The target is a DUF309 domain-containing protein from Sorangium.

Target sequence: MRSPDPELDAIVQSGLEAYSAGLFFEAHERWEVGWREERHPARKAFLQGLILVAAAMHKLTRMKSPSGAVRLLRKAHARLEGVPEGMGGLKVGLLSDDVLRAASAIERRAREGETERDASVLPRMELAGEGASSAPGGARPGA

Starting binder sequence: PPSLLFFQLVGEDVPPADLSPELRRLRREYERARREFLRLARAAGRGDDATEQDFDDFLGELARR

Modelled complex:
């Protein structure tokens, strides 16, 4: 597999670092920088999908609004529809499915009066290129 | 600092009394930006055809300034 857009990949991974650390405002900021400069419709929609996921998790965890989080996750799913698989180095289909799973889980917990933080409902972002067999001689001499 | 796009995402559906002071300031700026966008769209003859994406792009342009 090739990485035809290393600049997009770098932006995605920068925000993913913050996202994985639970810093959802920062994740949104890092992805928004890329979104503002992006001209390609599919890449712009993809970045907006990521931004919406981060905003949803911020709504849930910092603003205590499960209904707002669910609404934003559903918008994120809509933006990710039609985005090519592998965009930004991510498994986009799996992310899209996990966004829906998270929205349903948050909705169910809100009906039960749950106030638990959202670690168990965090949409998972998996890298598409994590097959380790592709580079058996990739060990660096002394790096 | 938070952008108008961030306010659009997290603040638009929050009652004004529940917004932080920072988000409350952004609400006023956001409402002004929305009115200006709609005015410009009407002046260009696209008032009825203006889309959510057109407004998002407008907010992105404001952030670049």
């Amino acid at each position: 597999m090739r990485s035809p857009d290393p600049e997009l990949d770098a932006i995605v991974q920068s925000g993913l670092e913050a996202y994985s650390a639970g810093l959802f405002f920062e994740a949104h900021e890092r992805w928004e920088v890329g979104w503002r400069e992006e001209r390609h419709p599919a890449r712009k929609a993809f970045l907006q999908g990521l931004i919406l996921v981060a905003a949803a998790m911020h709504k849930l965890t910092r603003m205590k609004s499960p209904s707002g989080a669910v609404r934003l996750l559903r918008k994120a799913h809509a933006r990710l529809e039609g985005v090519p698989e592998g965009m930004g180095g991510l498994k986009v289909g799996l992310l899209s499915d996990d966004v829906l799973r998270a929205a349903s889980a948050i909705e169910r917990r809100a009906r039960e009066g749950e106030t638990e933080r959202d670690a168990s409902v965090l949409p998972r972002m998996e890298l598409a290129g994590e097959g380790a067999s592709s580079a058996p001689g990739g060990a660096r001499p002394g790096a | 600092p938070p952008s108008l796009l961030f306010f659009q995402l997290v603040g638009e559906d929050v009652p004004p009394a529940d917004l932080s002071p920072e988000l409350r300031r952004l609400r006023r700026e956001y409402e002004r930006a929305r009115r200006e966008f709609l005015r410009l769209a009407r002046a260009a003859g696209r008032g009825d055809d203006a889309t959510e994406q057109d407004f998002d792009d407008f907010l992105g342009e404001l952030a670049r300034r």

All structures and binding effects described here are computed predictions, not measurements.

## Trial 1: F6Y

With F6Y in place, the binder is predicted to engage the target less well than the starting design, which remains the baseline. F6, in the binder's first helix, rests against target F25, H28 and H58. Tyrosine adds only a hydroxyl, yet the model cannot place the variant reliably. That polar tip may be poorly accommodated among the target's rings.

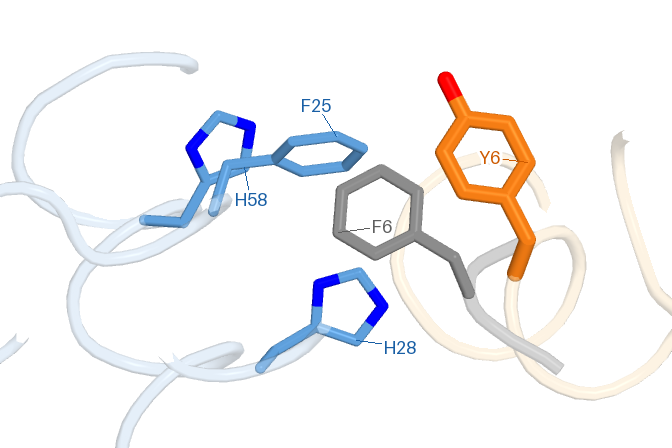
F6Y beside target F25, H28 and H58, with the old side chain in gray, the new one in orange and target residues in blue. Throughout, dashed lines are the polar contacts of just the one model drawn; the text counts only contacts that most of the models share.

## Trial 2: F6W

F6W improves predicted affinity and becomes the baseline. Tryptophan keeps the contacts with target F25, H28 and H58 and also reaches A55. Its broader, mostly nonpolar ring system probably fills the site more completely.

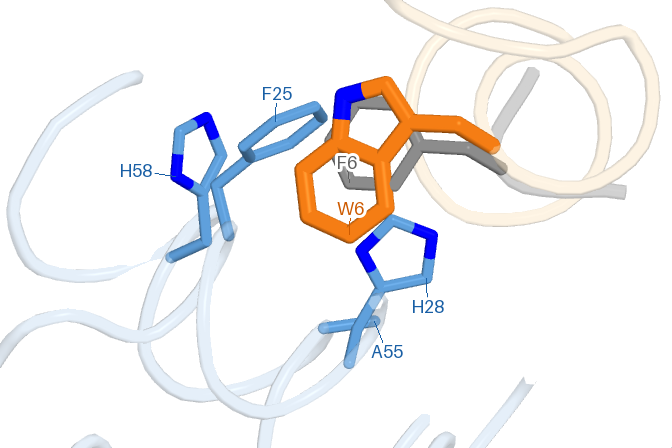
F6W with target F25, H28, A55 and H58.

## Trial 3: Q8N

Q8N is computed to be strongly affinity-reducing and is dropped. Neither side chain keeps hold of the target, but nearby contacts shift. Binder L5 gains target I51, and binder E12 pairs with target K59. The backbone hydrogen bond to K59 moves from binder V10 to L9, and binder D13 loses target R71. Asparagine suits helices less than glutamine does, so it may unsettle the first helix.

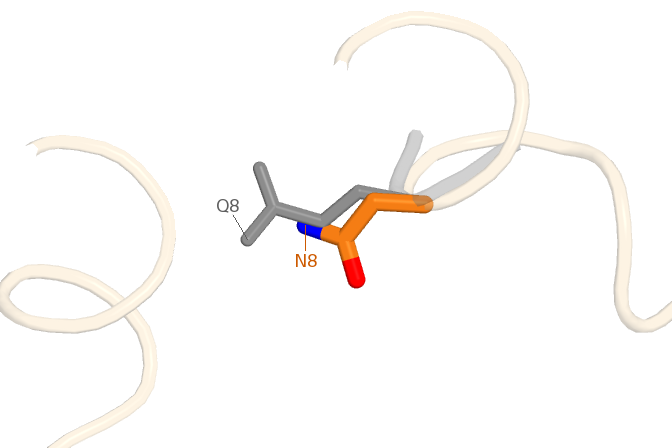
Q8N, with no target residue near enough to draw.

## Trial 4: V10W

With V10W, predicted binding is far weaker, and the baseline stands. Binder V10 nestles against target A55, K59 and M63, and its backbone hydrogen-bonds to K59. The variant has no dependable modelled position, plausibly because tryptophan is too bulky for this spot.

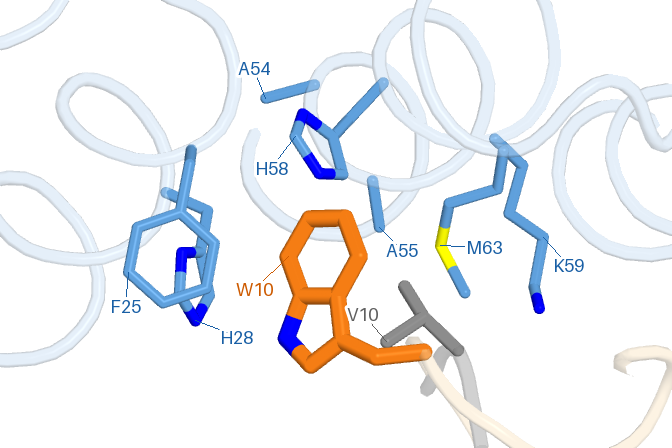
V10W with target residues including A55, H58, K59 and M63.

## Trial 5: P1I

P1I worsens predicted affinity and is not kept. The binder's N-terminal proline only grazes target F25 and E29, and isoleucine grazes E29 alone. Such faint contacts do not readily explain the decline.

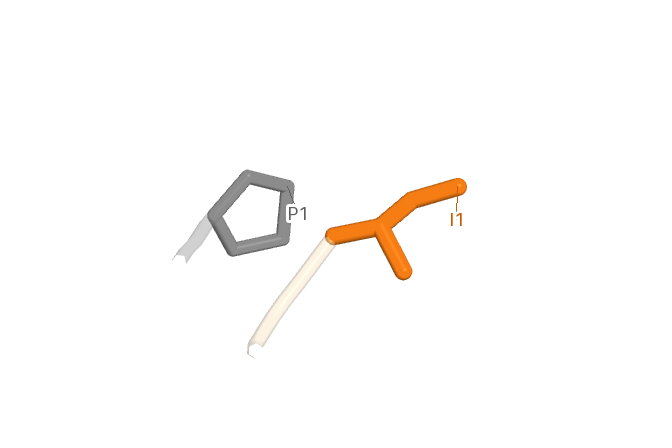
P1I, with the old binder laid onto the new pose and no target residue close enough to show.

## Trial 6: W6Q

W6Q is predicted to reduce affinity sharply, so tryptophan stays. In place of the ring lying against target F25, H28, A55 and H58 comes a flexible, polar side chain, and the binding arrangement becomes uncertain. The site seems to need a broad hydrophobic surface.

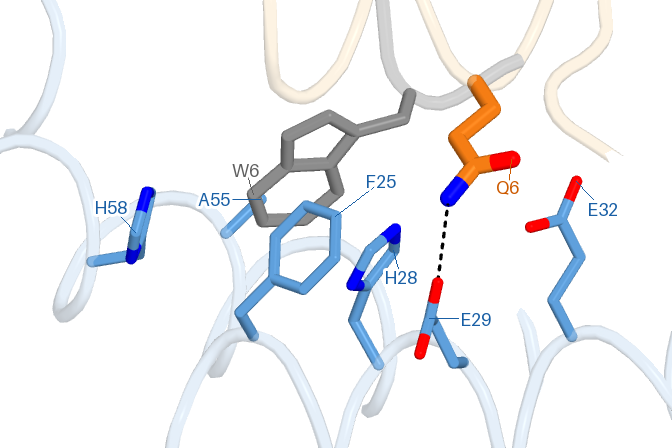
W6Q with target residues including F25, H28, A55 and H58.

## Trial 7: G11L

With G11L, the target is expected to be engaged better, and this becomes the baseline. Glycine has no lasting target contact, and leucine only brushes target M63. Elsewhere, binder L9 gains target L72, while binder D13 loses its salt bridge to target R71. Replacing flexible glycine with helix-friendly leucine may steady the first helix and seat L9 better.

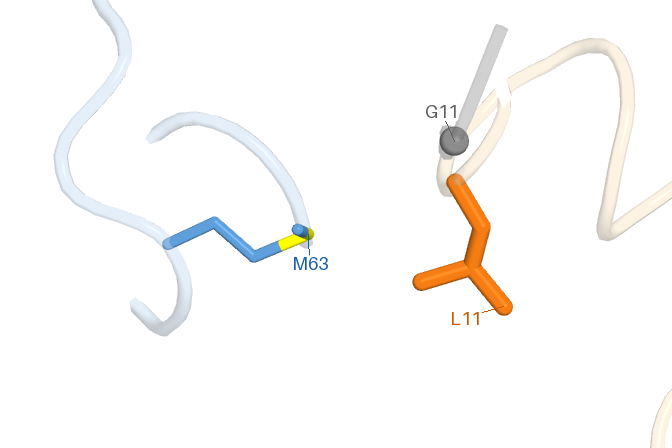
G11L beside target M63.

## Trial 8: V10T

V10T leaves predicted affinity about the same, and valine is retained. Threonine preserves the contact with target A55 and the backbone hydrogen bond to K59, while leaning on H58 and K59 instead of M63. Binder W6 also picks up target A54. Threonine is shaped much like valine, so, given the tryptophan result, size appears to matter more here than strict hydrophobicity.

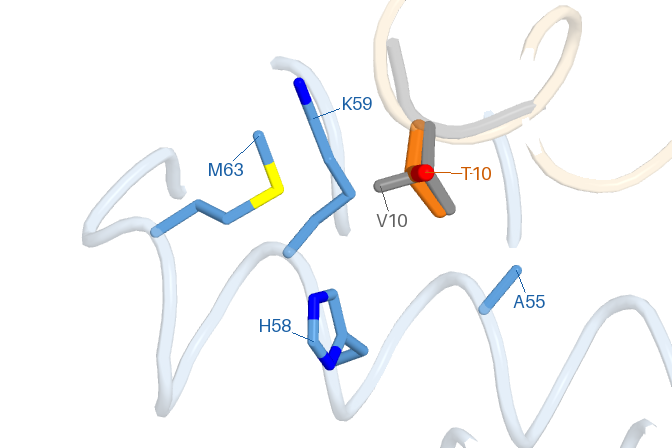
V10T with target A55, H58, K59 and M63.

## Trial 9: R64M

R64M is roughly affinity-neutral in the prediction and is not adopted. Binder R64, in the third helix, forms a salt bridge with target E37 but also lies against the like-charged R39. Methionine gives up both and rests on target R36. The lost attraction may be offset by relieved repulsion and the new contact.

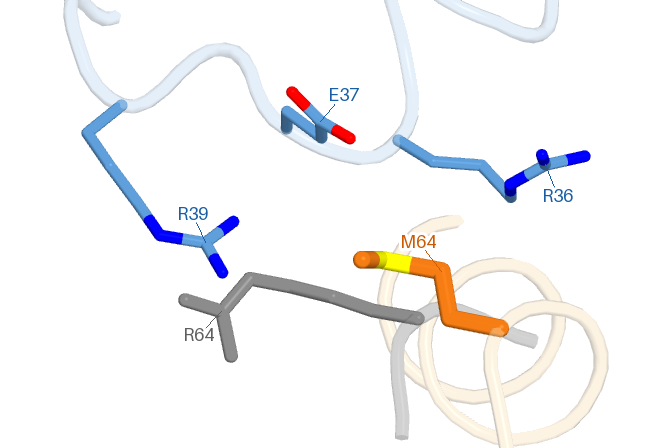
R64M with target R36, E37 and R39.

## Trial 10: L59P

With L59P, modelled engagement is poorer, so the baseline holds. Binder L59 has no persistent target contact, and proline just skims target W35. Binder L11 settles onto target M63, but the third helix loses its polar links from E52, D56 and R64 to target K75, Q48 and E37, respectively. Proline lacks the backbone NH needed for helical hydrogen bonding and probably distorts this helix.

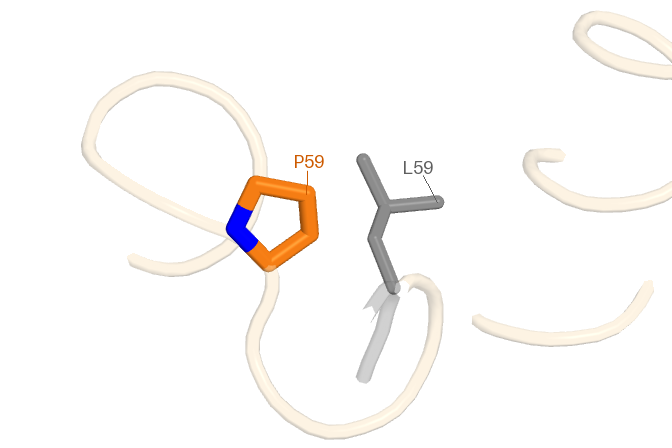
L59P, with the old binder superimposed on the new pose and no target residue within drawing range.

## Trial 11: E52D

Predicted affinity is essentially maintained with E52D, and glutamate stays. Binder E52 forms a salt bridge with target K75, whereas the shorter aspartate makes only glancing contact with K75 and R79. Either the bridge contributes little, or a nearby negative charge is enough.

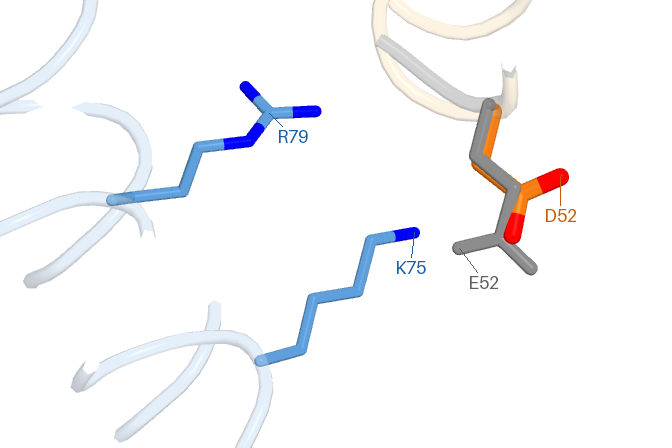
E52D with target K75 and R79.

## Trial 12: S3A

S3A is computed to be severely affinity-reducing and is discarded. Serine, in the loop before the binder's first helix, hydrogen-bonds to target E32, which alanine cannot do without a hydroxyl. Binder P2 also loses target F25, while binder D57 gains a contact with target K44. The hydrogen bond likely pins the N-terminal segment in place.

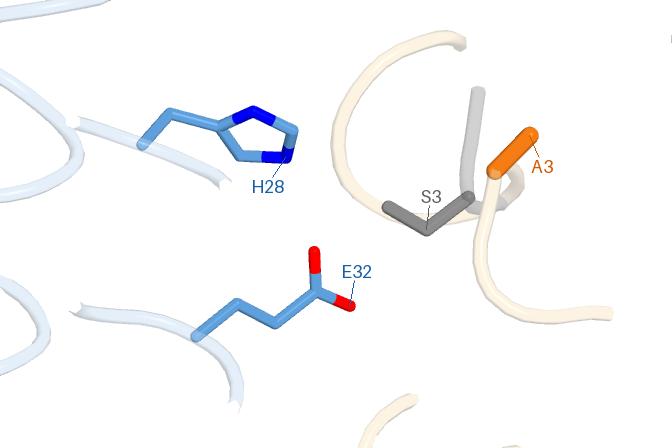
S3A with target H28 and E32.

## Trial 13: P2V

With P2V, the target is predicted to be held about as well as by the baseline, which is unchanged. Proline and valine both sit against target F25, suggesting that a small nonpolar side chain suffices at this loop position.

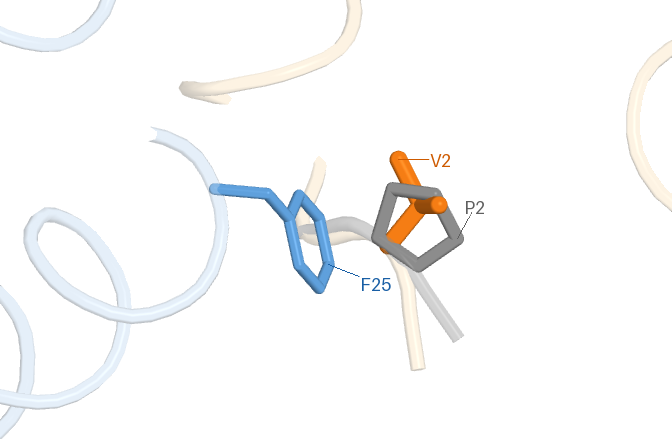
P2V beside target F25.

## Trial 14: W6Y

W6Y greatly worsens predicted affinity and is set aside. Tryptophan's fit against target F25, H28, A55 and H58 gives way to a complex that cannot be modelled with confidence. As in trial 1, an aromatic ring alone is not enough, and the hydroxyl is a plausible liability.

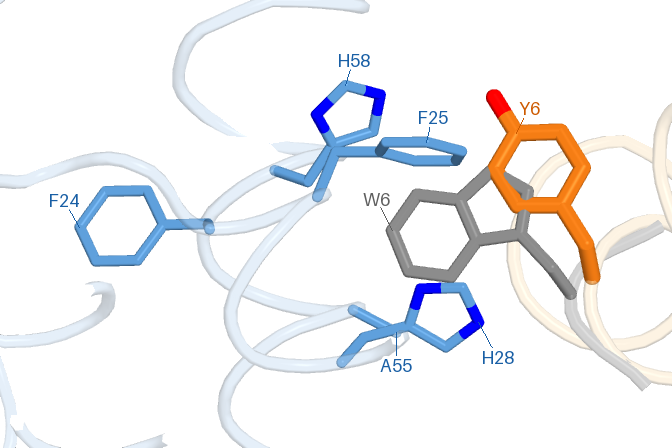
W6Y with target F24, F25, H28, A55 and H58.

## Trial 15: V14A

The prediction marks V14A as affinity-reducing, so valine remains. In the loop after the binder's first helix, V14 lightly touches target M63, a contact that alanine loses. Valine may shield the edge of the interface or support the loop, though so light a contact is an incomplete explanation.

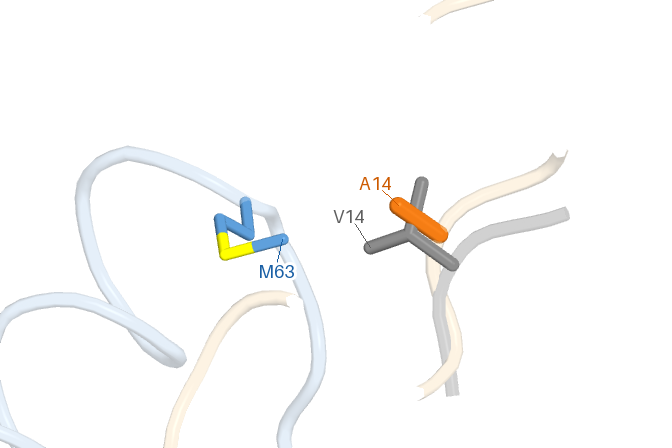
V14A beside target M63.

## Trial 16: L9V

With L9V, computed engagement is much poorer, and leucine is kept. Binder L9 meets a hydrophobic patch formed by target L52, A55 and L72. The shorter valine retains L52 and A55 but no longer reaches L72. It probably leaves a gap, and its branching next to the backbone also suits a helix less well.

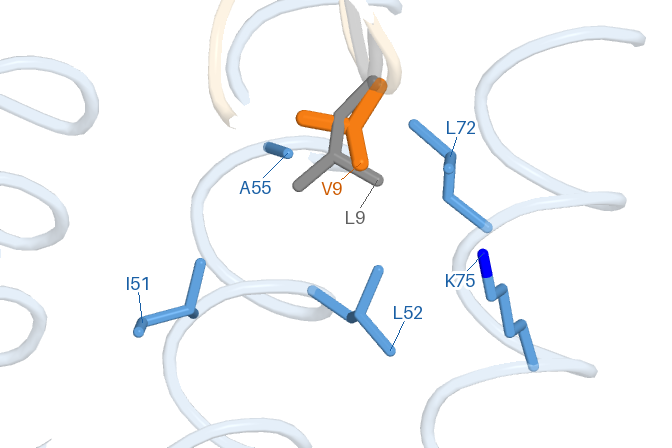
L9V with target I51, L52, A55, L72 and K75.

## Trial 17: L5F

L5F improves predicted affinity and is carried forward. Leucine, in the binder's first helix, lies against target E32 and W35. Phenylalanine keeps W35 and exchanges E32 for Q48 and I51, while binder V10 gains target H58. The larger ring seems to find a better hydrophobic seat between W35 and I51.

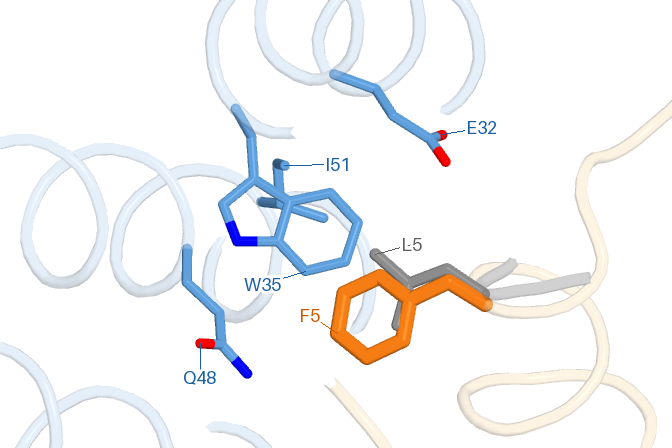
L5F with target E32, W35, Q48 and I51.

## What the target wants from a binder

The best design combines F6W+G11L+L5F. It is predicted to bind far better than the starting design, and its interface is modelled with confidence.

Final binder sequence: PPSLFWFQLVLEDVPPADLSPELRRLRREYERARREFLRLARAAGRGDDATEQDFDDFLGELARR

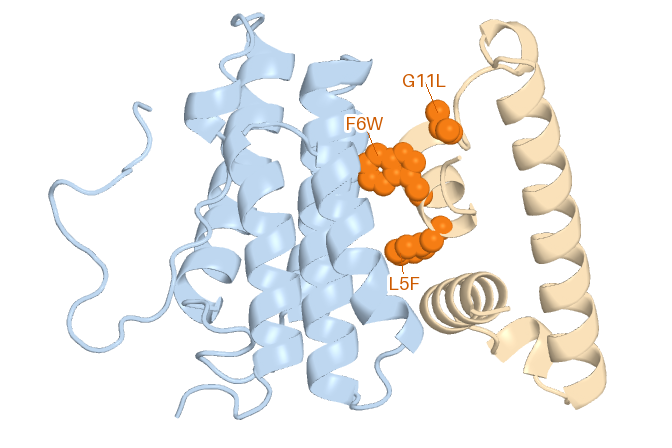
The whole final complex, with the target in pale blue, the binder in pale orange and the side chains that differ from the start as orange spheres.

The predictions favor a hydrophobic face on the binder's first helix, with each side chain sized to its site. They prefer phenylalanine at position 5, against target W35, Q48 and I51, and tryptophan at 6, against target F25, H28, A55 and H58. Position 9 needs leucine's reach toward target L72. Position 10 suits compact valine or threonine, with its backbone bonded to target K59.

Around this core, the predictions favor binder S3 for its hydrogen bond to target E32, proline or valine at position 2, and leucine over glycine at 11. Binder P1, Q8 and V14 are worth keeping despite little direct contact.

Polar contacts complete the modelled interface. Binder D13 pairs with target K59, E52 and D56 with target K75, E61 with target R39, and R64 with target E37. Binder Q53 hydrogen-bonds to target Q48 and R79, and D56 also bonds to Q48. Of these binder positions, only 52 and 64 are tested, and each tolerates its substitution.

The predictions argue against tyrosine or glutamine at binder position 6, a bulky ring at 10, a shorter side chain at 9, loss of the hydroxyl at 3, and helix-weakening residues such as asparagine at 8 or proline at 59.